# Mutating a nanobody against the bacterial addiction module toxin RelE

Target, RelE: MSFNIERTDKFSKSLKKLAKKYKNIKKDYQYLLEILNDKNHNAIQVTENIYKIRLQNSSNPKGKSSGFRVIYFFKTKADTLYLLDIFSKNEIDNVKAHKLIEMAKSCR

Starting nanobody, numbered sequentially along the chain: EVQLLESGGGLVQPGGSLRLSCAASGFTFSEHFMSWVRQAPGKGPEWVSGIDYLLGLEYYARSVEGRFTISRDNSKNTLYLQMNSLRAEDTAVYYCAKGRRNSISLNPNPFDHRGQGTLVTVSS

In silico complex, binder last:
């Protein structure tokens, strides 16, 4: 049921950057961890073991800006989820799969 | 060498309050996820609360949410747990647990390191 969550340095840098712009991101991040830890959630598989999940941006719930996108890698043998990156826009649609695979390999 | 020393436990009546402390040394306290874990007599360990160094995030088990408050003082290398509205089911040995630097574990078992614990008894 429960598993470990780890963050890459890239994820931590991205989250800190977003926190300067979006003052309520603390609540959004806490909600992300709840979703990932103990509930069925709506994640889109990007490639093998790499997923994208949409997270509401409570700092701008009705504005033209989209929510956050979170990319993670789930290593089933270790029961460990690696948070790879977070974005405030739909920018991941432009990232090639091989870059995401390279990020996941650094989690090994 | 990592050392964690819990204190502040004792006997308290239901509805009462206690504040636990954990003095930490041997690692960079300000860069680690820290947790409180408890073990009631004859039971397995139960994760209680955790505090992240990123964004100052606090996490609570549902059984203690709204009653317990975790905090840290990086200048004193000390972790705290303020326990309010205590109940008989909160009776346990409470342990301070150190997480890995980039790791968040809301259900730590096993722990990286933990102290010897401090006993909290809630009884009339």
């Amino acid at each position: 049921m429960s598993f470990n969550i780890e963050r890459t340095d890239k994820f931590s840098k991205s989250l800190k950057k977003l926190a300067k712009k979006y003052k309520n991101i603390k609540k959004d991040y806490q909600y992300l961890l709840e979703i990932l830890n103990d509930k069925n959630h709506n994640a889109i598989q990007v490639t093998e073991n790499i997923y994208k999940i949409r997270l509401q941006n409570s700092s701008n719930p009705k504005g033209k800006s989209s929510g956050f996108r979170v990319i993670y890698f789930f290593k089933t043998k270790a029961d460990t989820l690696y948070l790879l990156d977070i974005f405030s826009k739909n920018e991941i649609d432009n990232v090639k799969a091989h870059k995401l695979i390279e990020m996941a390999k650094s989690c090994r | 060498e990592v050392q964690l020393l819990e204190s502040g436990g004792g006997l308290v009546q239901p509805g009462g309050s206690l504040r636990l402390s954990c003095a930490a040394s041997g690692f960079t306290f300000s860069e680690h996820f820290m947790s409180w874990v408890r073990q009631a007599p004859g039971k397995g360990p139960e994760w209680v609360s955790g505090i992240d160094y990123l964004l100052g995030l606090e996490y609570y088990a549902r059984s203690v949410e709204g009653r317990f408050t975790i905090s840290r003082d990086n200048s004193k290398n000390t972790l705290y747990l303020q326990m309010n509205s205590l109940r008989a089911e909160d009776t346990a040995v409470y342990y301070c647990a150190k997480g890995r630097r980039n790791s968040i574990s809301l259900n730590p078992n096993p722990f990286d390191h933990r102290g010897q614990g401090t006993l909290v008894t809630v009884s009339s």

All structures and binding effects here are computed predictions, not measurements.

## The CDR2 and CDR3 loops around target R7

Design 1 puts G56N and N102G into the starting nanobody, which serves as the template. I'd call the pair neutral for predicted binding. Binder position 56 only grazes target K26, as glycine or as asparagine. Binder G102 keeps the main-chain hydrogen bond that N102 makes with the backbone of target R7, a bond that needs no side chain. Binder R101 gains a salt bridge to target D9 without evident benefit, and the template stays.

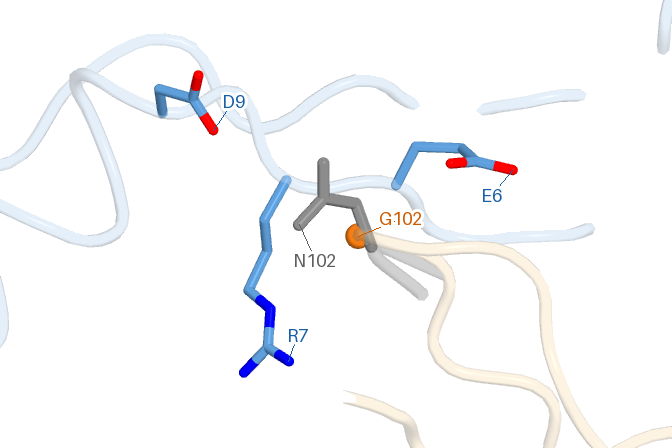
N102G beside target E6, R7 and D9, with the old side chain in gray, the new one in orange and target residues in blue. Only one of the repeated predictions is pictured each time, with dashes for its possible hydrogen bonds; the text follows the consensus of the predictions, so the two can differ.

Design 2 tries L54W and R101S. With these in place, the binder is predicted to fall far short of the template. Binder L54 normally nestles among target R7, S12, L15 and K16, while binder R101 just reaches target D9. The mutant has no reliable placement, so its contacts cannot be read. Tryptophan may be too bulky for the leucine's site, but the loss of positive charge near D9 could also matter.

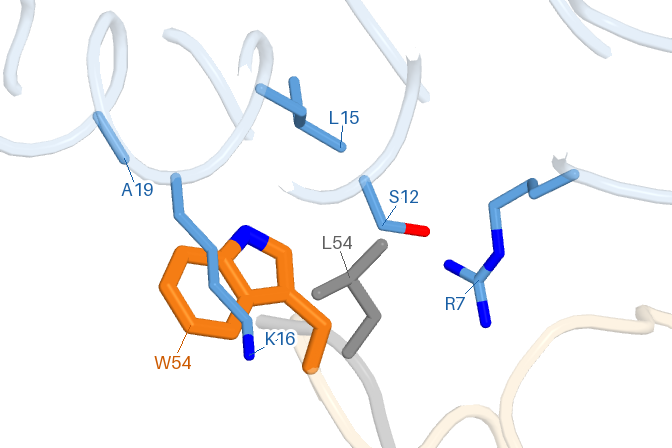
L54W among target R7, S12, L15, K16 and A19.

With R100Y and S105R, design 3 appears in the model to bind about as tightly as the template. The uncharged Y100 loses the salt bridge to target E6. R105 preserves the serine's hydrogen bond to target N4 and also lies against that residue. Elsewhere, binder Y53 meets target R7 and binder R101 pairs with target D9. Gains and losses may cancel, and neither mutation is kept.

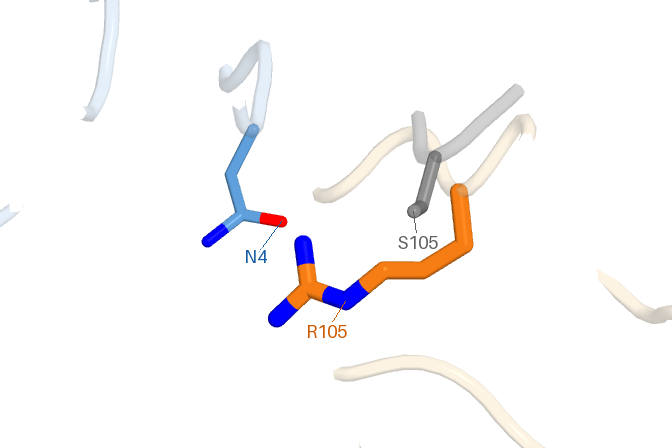
S105R beside target N4.

Carrying D52N and S103T, design 4 is expected to attach far less firmly. In the template, binder D52 forms a salt bridge with target R7 and binder S103 rests on target E6. The mutant cannot be positioned with confidence. Asparagine is close to aspartate in shape but has no charge, so I suspect the lost salt bridge, although the branched threonine could share the blame.

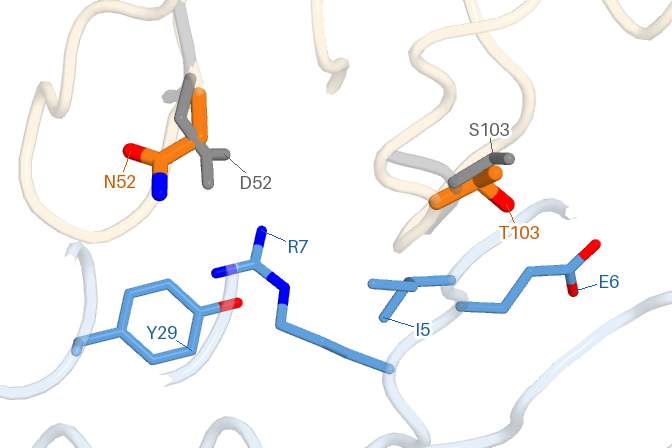
S103T and D52N with target I5, E6, R7 and Y29.

Design 5 combines D52T and S105G, a pair I'd call a heavy loser for predicted binding. Threonine cannot replace the charge pairing with target R7, and glycine lacks the hydroxyl that serine offers target N4. No dependable complex emerges. The result fits a need for the acid at binder position 52, though extra loop flexibility from the glycine may contribute.

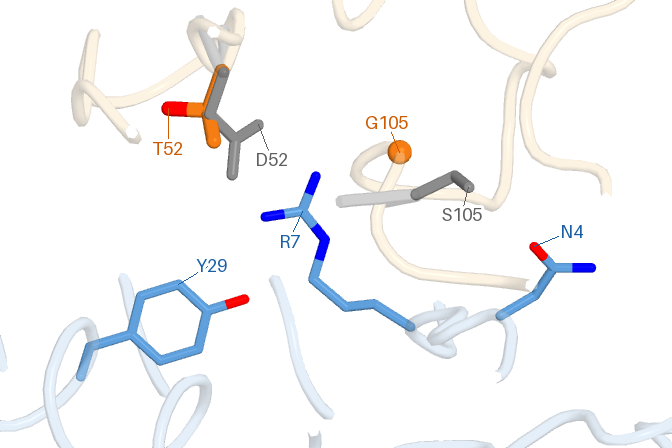
D52T and S105G, laid onto the template's pose, with target N4, R7 and Y29.

## CDR3 along the target strand and CDR2 against the helices

With S105D alone in place, design 6 roughly matches the template in predicted binding. The hydrogen bond to target N4 disappears, and the aspartate finds no lasting partner. Binder Y59 also leaves target L33, while binder Y53 and R101 pick up target R7 and D9, respectively. I infer that the bond to N4 is dispensable. The template is unchanged.

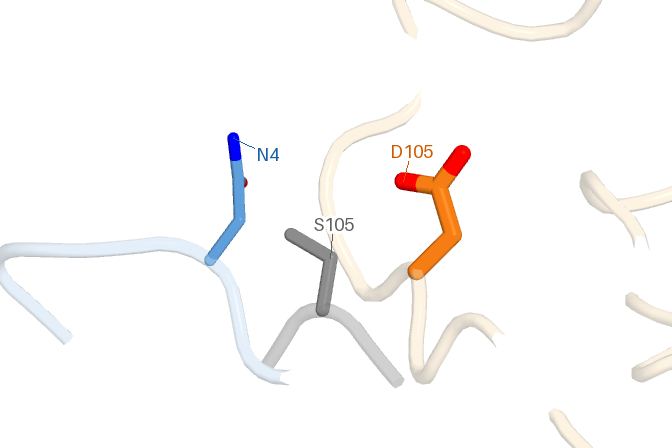
S105D beside target N4.

With L55G and S103K, design 7 appears in the prediction to bind far less tightly. Binder L55 ordinarily covers target L15, and binder S103 lies against target E6, but the mutant yields no trustworthy arrangement. Glycine removes a hydrophobic side chain, and lysine may be too long for its site despite the acid nearby. Either could be responsible.

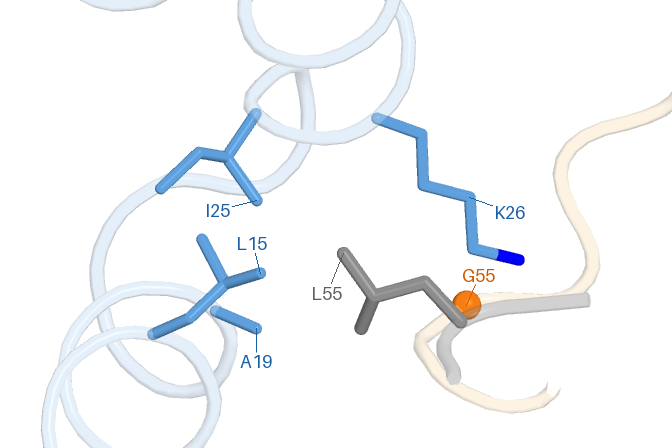
L55G with target L15, A19, I25 and K26.

Carrying L54E and I104V, design 8 is predicted to attach with about equal firmness. E54 still touches target R7 but gives up the leucine's contacts with target S12, L15 and K16. V104 retains the backbone hydrogen bond to target I5 and the packing against target R7 and L33, and now also leans on I5. Target Q30 passes from binder L57 to binder Y59. An acid near R7, or the valine, may offset the lost packing. Neither mutation is adopted here.

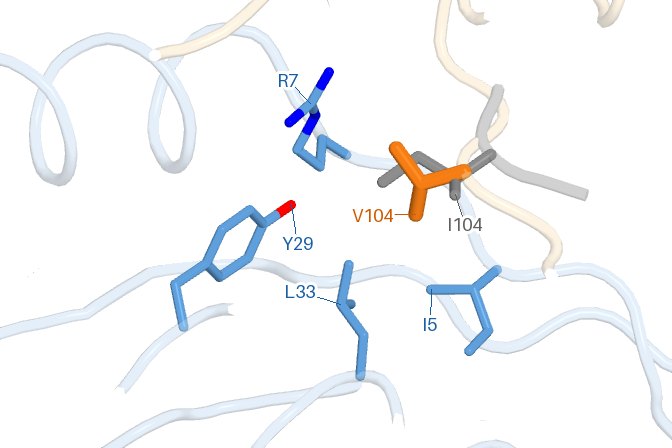
I104V among target I5, R7, Y29 and L33.

## The rim and the charged contacts

Design 9 pairs S105D with L106I, and I'd call that neutral for computed binding. D105 again loses the hydrogen bond to target N4. Binder L106 has no stable target contact, and isoleucine there merely brushes target N37. The salt bridge from binder R101 to target D9 reappears. The isoleucine seems to bury too little to matter, and the template stands.

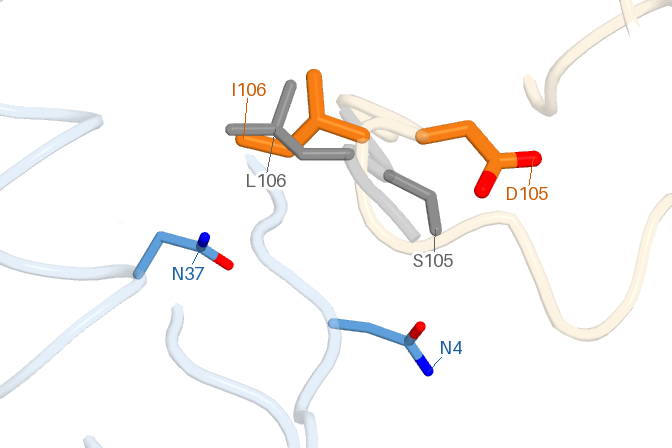
L106I and S105D with target N4 and N37.

With G56D and S105N in place, design 10 is modelled as level with the template and does not replace it. An aspartate could in principle pair with target K26, but D56 only skims it, as the glycine does. N105 trades the hydrogen bond to target N4 for a faint touch. Both binder positions look peripheral.

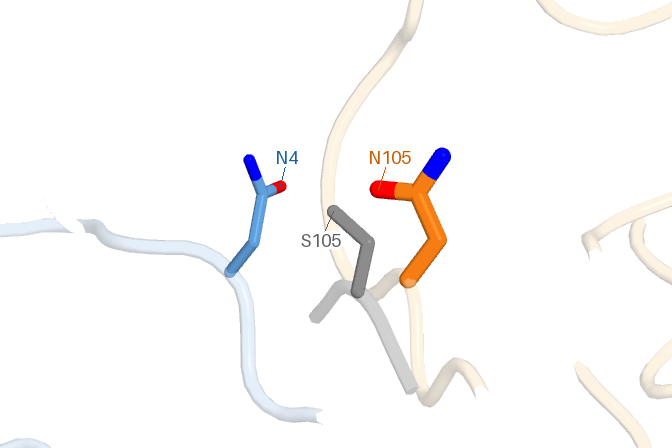
S105N beside target N4.

With G56R and R100Y, design 11 appears, as computed, to bind about as tightly as the template. R56 remains at the fringe of target K26, so neither charge at this position engages the lysine. Y100 again forfeits the salt bridge to target E6, perhaps balanced by new packing of binder L55 against target A19 and binder Y59 against target Q30. The pair is not kept.

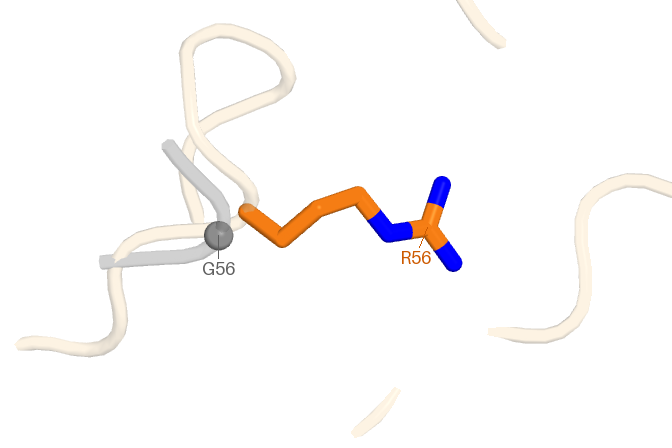
G56R, with no target residue close enough to be drawn.

Carrying D52P and R101Q, design 12 is expected to hold the target far less firmly. It removes both the acid that pairs with target R7 and the base near target D9, and its placement is too uncertain to interpret. Proline may also distort CDR2. The other mutations of binder D52 point toward that position, but the loss of R101 cannot be cleared.

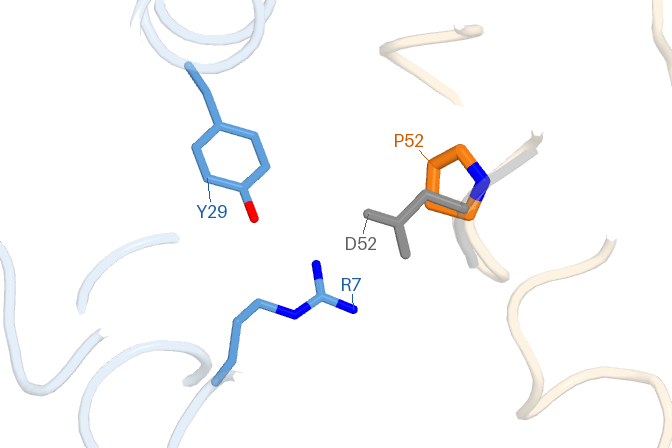
D52P, laid onto the template's pose, with target R7 and Y29.

## The loops over target Y29, L33 and R7

Design 13 introduces I104V and P108L, which I'd call a winner for predicted binding. V104 does what the isoleucine does, bonding to the backbone of target I5 and sitting against target R7 and L33. Binder position 108 has no persistent target contact before or after. The gains lie elsewhere: binder L106 settles on target L33, binder N107 hydrogen-bonds to the backbone of target F3, and binder Y59 takes over target Q30 from L57. Replacing the proline may let CDR3 lie closer, though neither mutation is tested alone. This design becomes the template.

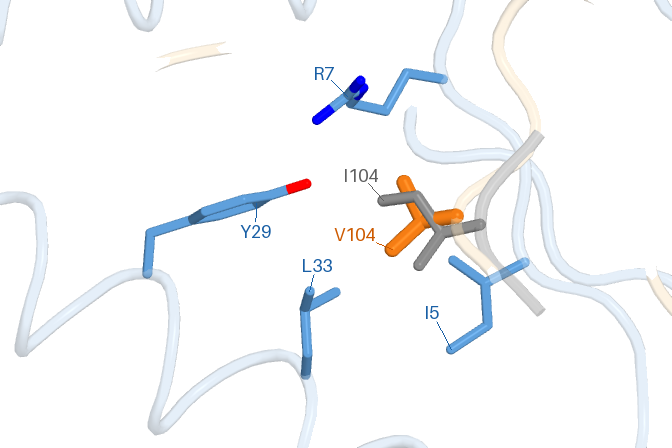
I104V with target I5, R7, Y29 and L33.

With D52P and S103N in place, design 14 is predicted to underperform the new template by a wide margin. No credible bound structure results. Binder S103 only grazes target I5 and E6 in this template, so removing the partner of target R7 seems the likelier cause, although a larger residue at 103 might crowd the strand.

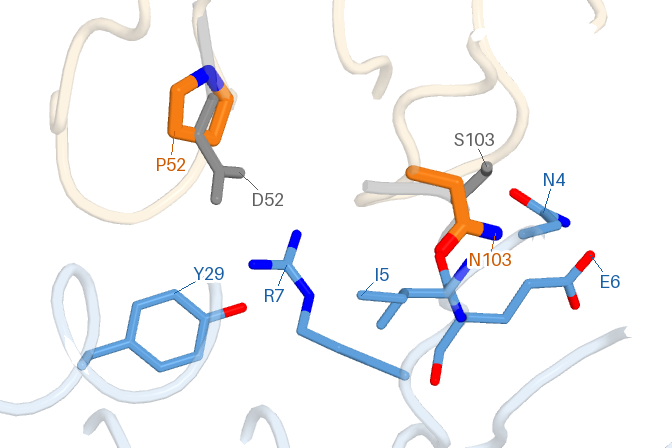
S103N and D52P, laid onto the template's pose, with target N4, I5, E6, R7 and Y29.

With L57A alone, design 15 appears in the model to bind more tightly. The leucine lies on target K26 and Y29, whereas the alanine lies on target Y29 and Q30. Binder D52 gains a hydrogen bond to target Y29, and binder Y53 both bonds to and rests against target R7. Binder L55 loses a backbone hydrogen bond to target K26, and binder N107 lets go of target S2 and F3. A smaller side chain probably lets CDR2 seat better against the helix. L57A joins the template.

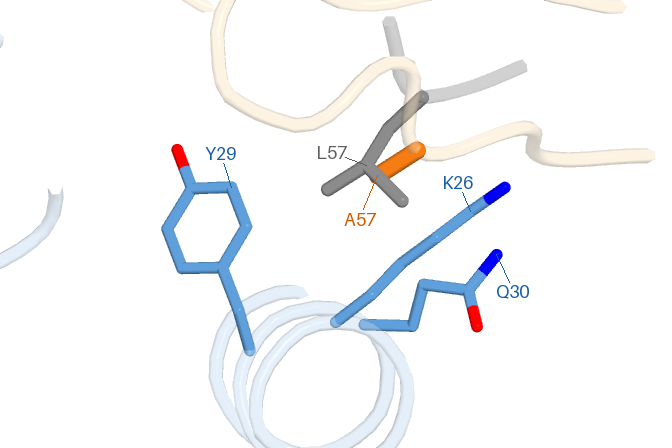
L57A against target K26, Y29 and Q30.

Carrying N102P and N109L, design 16 is predicted to attach less firmly. P102 keeps the backbone bond with target R7 and adds contact with target E6, while L109 loses the asparagine's light touch on target S2 and N4. Binder S103 and S105 gain hydrogen bonds to target N4, and S105 also bonds to the backbone of target I5. Meanwhile, binder Y53, L55 and Y59 lose their packing against target R7, I25 and E34, respectively. The added polar contacts may not repay that loss, and both mutations are dropped.

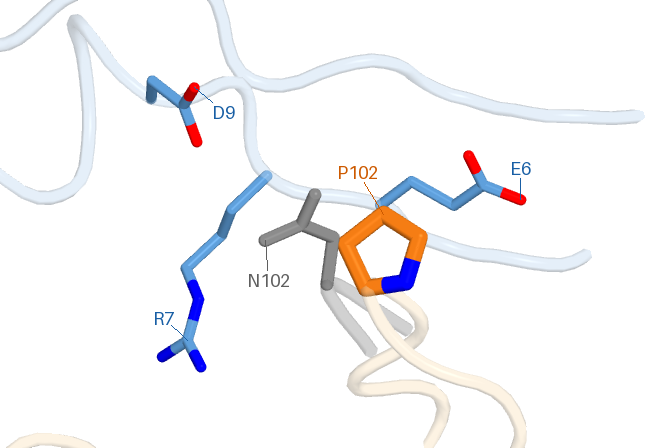
N102P beside target E6, R7 and D9.

Design 17 makes A57P and N102G, and I'd call the combination a winner for modelled binding. P57 keeps the alanine's contacts with target Y29 and Q30. G102 retains the main-chain pairing with target R7 and makes a further backbone hydrogen bond to it. The backbone of binder S103 also bonds to R7, binder Y53 loses its hydrogen bond there, and binder L54 reaches target Y29. Proline may steady CDR2 while glycine lets CDR3 fit around the arginine. N102G was also part of a neutral pair in design 1, so I cannot assign the credit. Both mutations are kept.

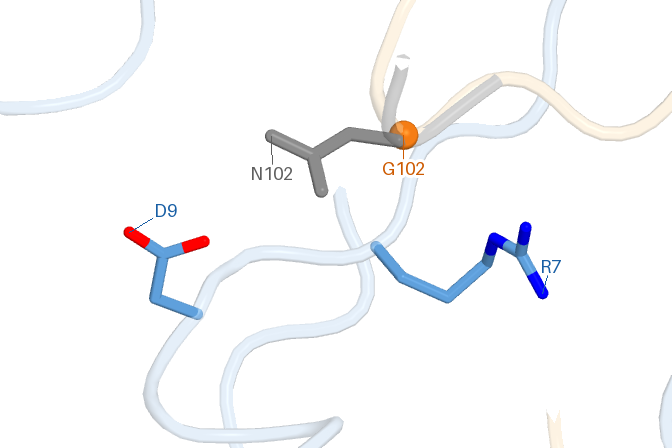
N102G beside target R7 and D9.

## The whole interface

Design 17 is the best overall. It differs from the start by L57P, N102G, I104V and P108L, is predicted to bind far better, and has a confidently modelled interface.

Final sequence: EVQLLESGGGLVQPGGSLRLSCAASGFTFSEHFMSWVRQAPGKGPEWVSGIDYLLGPEYYARSVEGRFTISRDNSKNTLYLQMNSLRAEDTAVYYCAKGRRGSVSLNLNPFDHRGQGTLVTVSS

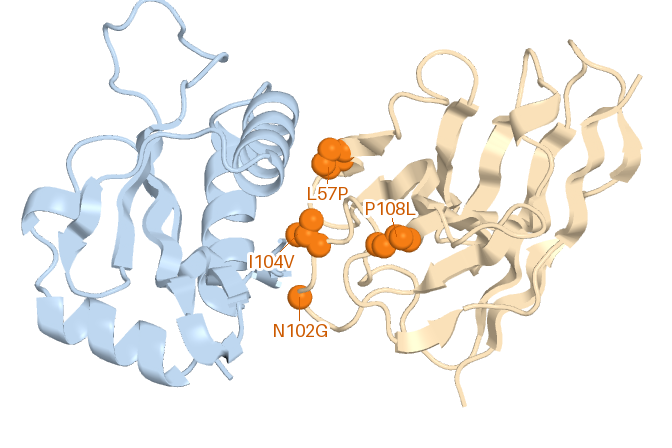
The final complex, with the target in pale blue, the binder in pale orange and the side chains that differ from the start as orange spheres.

The predictions favor a binder built around target R7 and its strand. Binder D52 pairs with R7 and hydrogen-bonds to target Y29. Every design lacking this aspartate fares far worse, although each carries a second mutation. CDR3 binds target I5 and R7 through its backbone at positions 102 to 104, where glycine, serine and valine do well together. Binder S103 and R101, which meet target E6 and D9, are safest left alone, since they change only in pairs that fare badly. The salt bridge from binder R100 to target E6 seems more expendable.

Against the helices, the predictions favor leucines at binder positions 54 and 55 over target L15 and Y29, and a compact alanine or proline at 57 over target Y29 and Q30. Binder Y59, V104 and L106 supply nonpolar cover for target L33, possibly helped by replacing the proline at 108. Polar and charged swaps at binder positions 56 and 105 bring no evident gain. Above all, the predictions argue against removing the acid at 52. More tentatively, because these mutations come only in pairs, they argue against tryptophan at 54, glycine at 55, and proline at 102 combined with leucine at 109.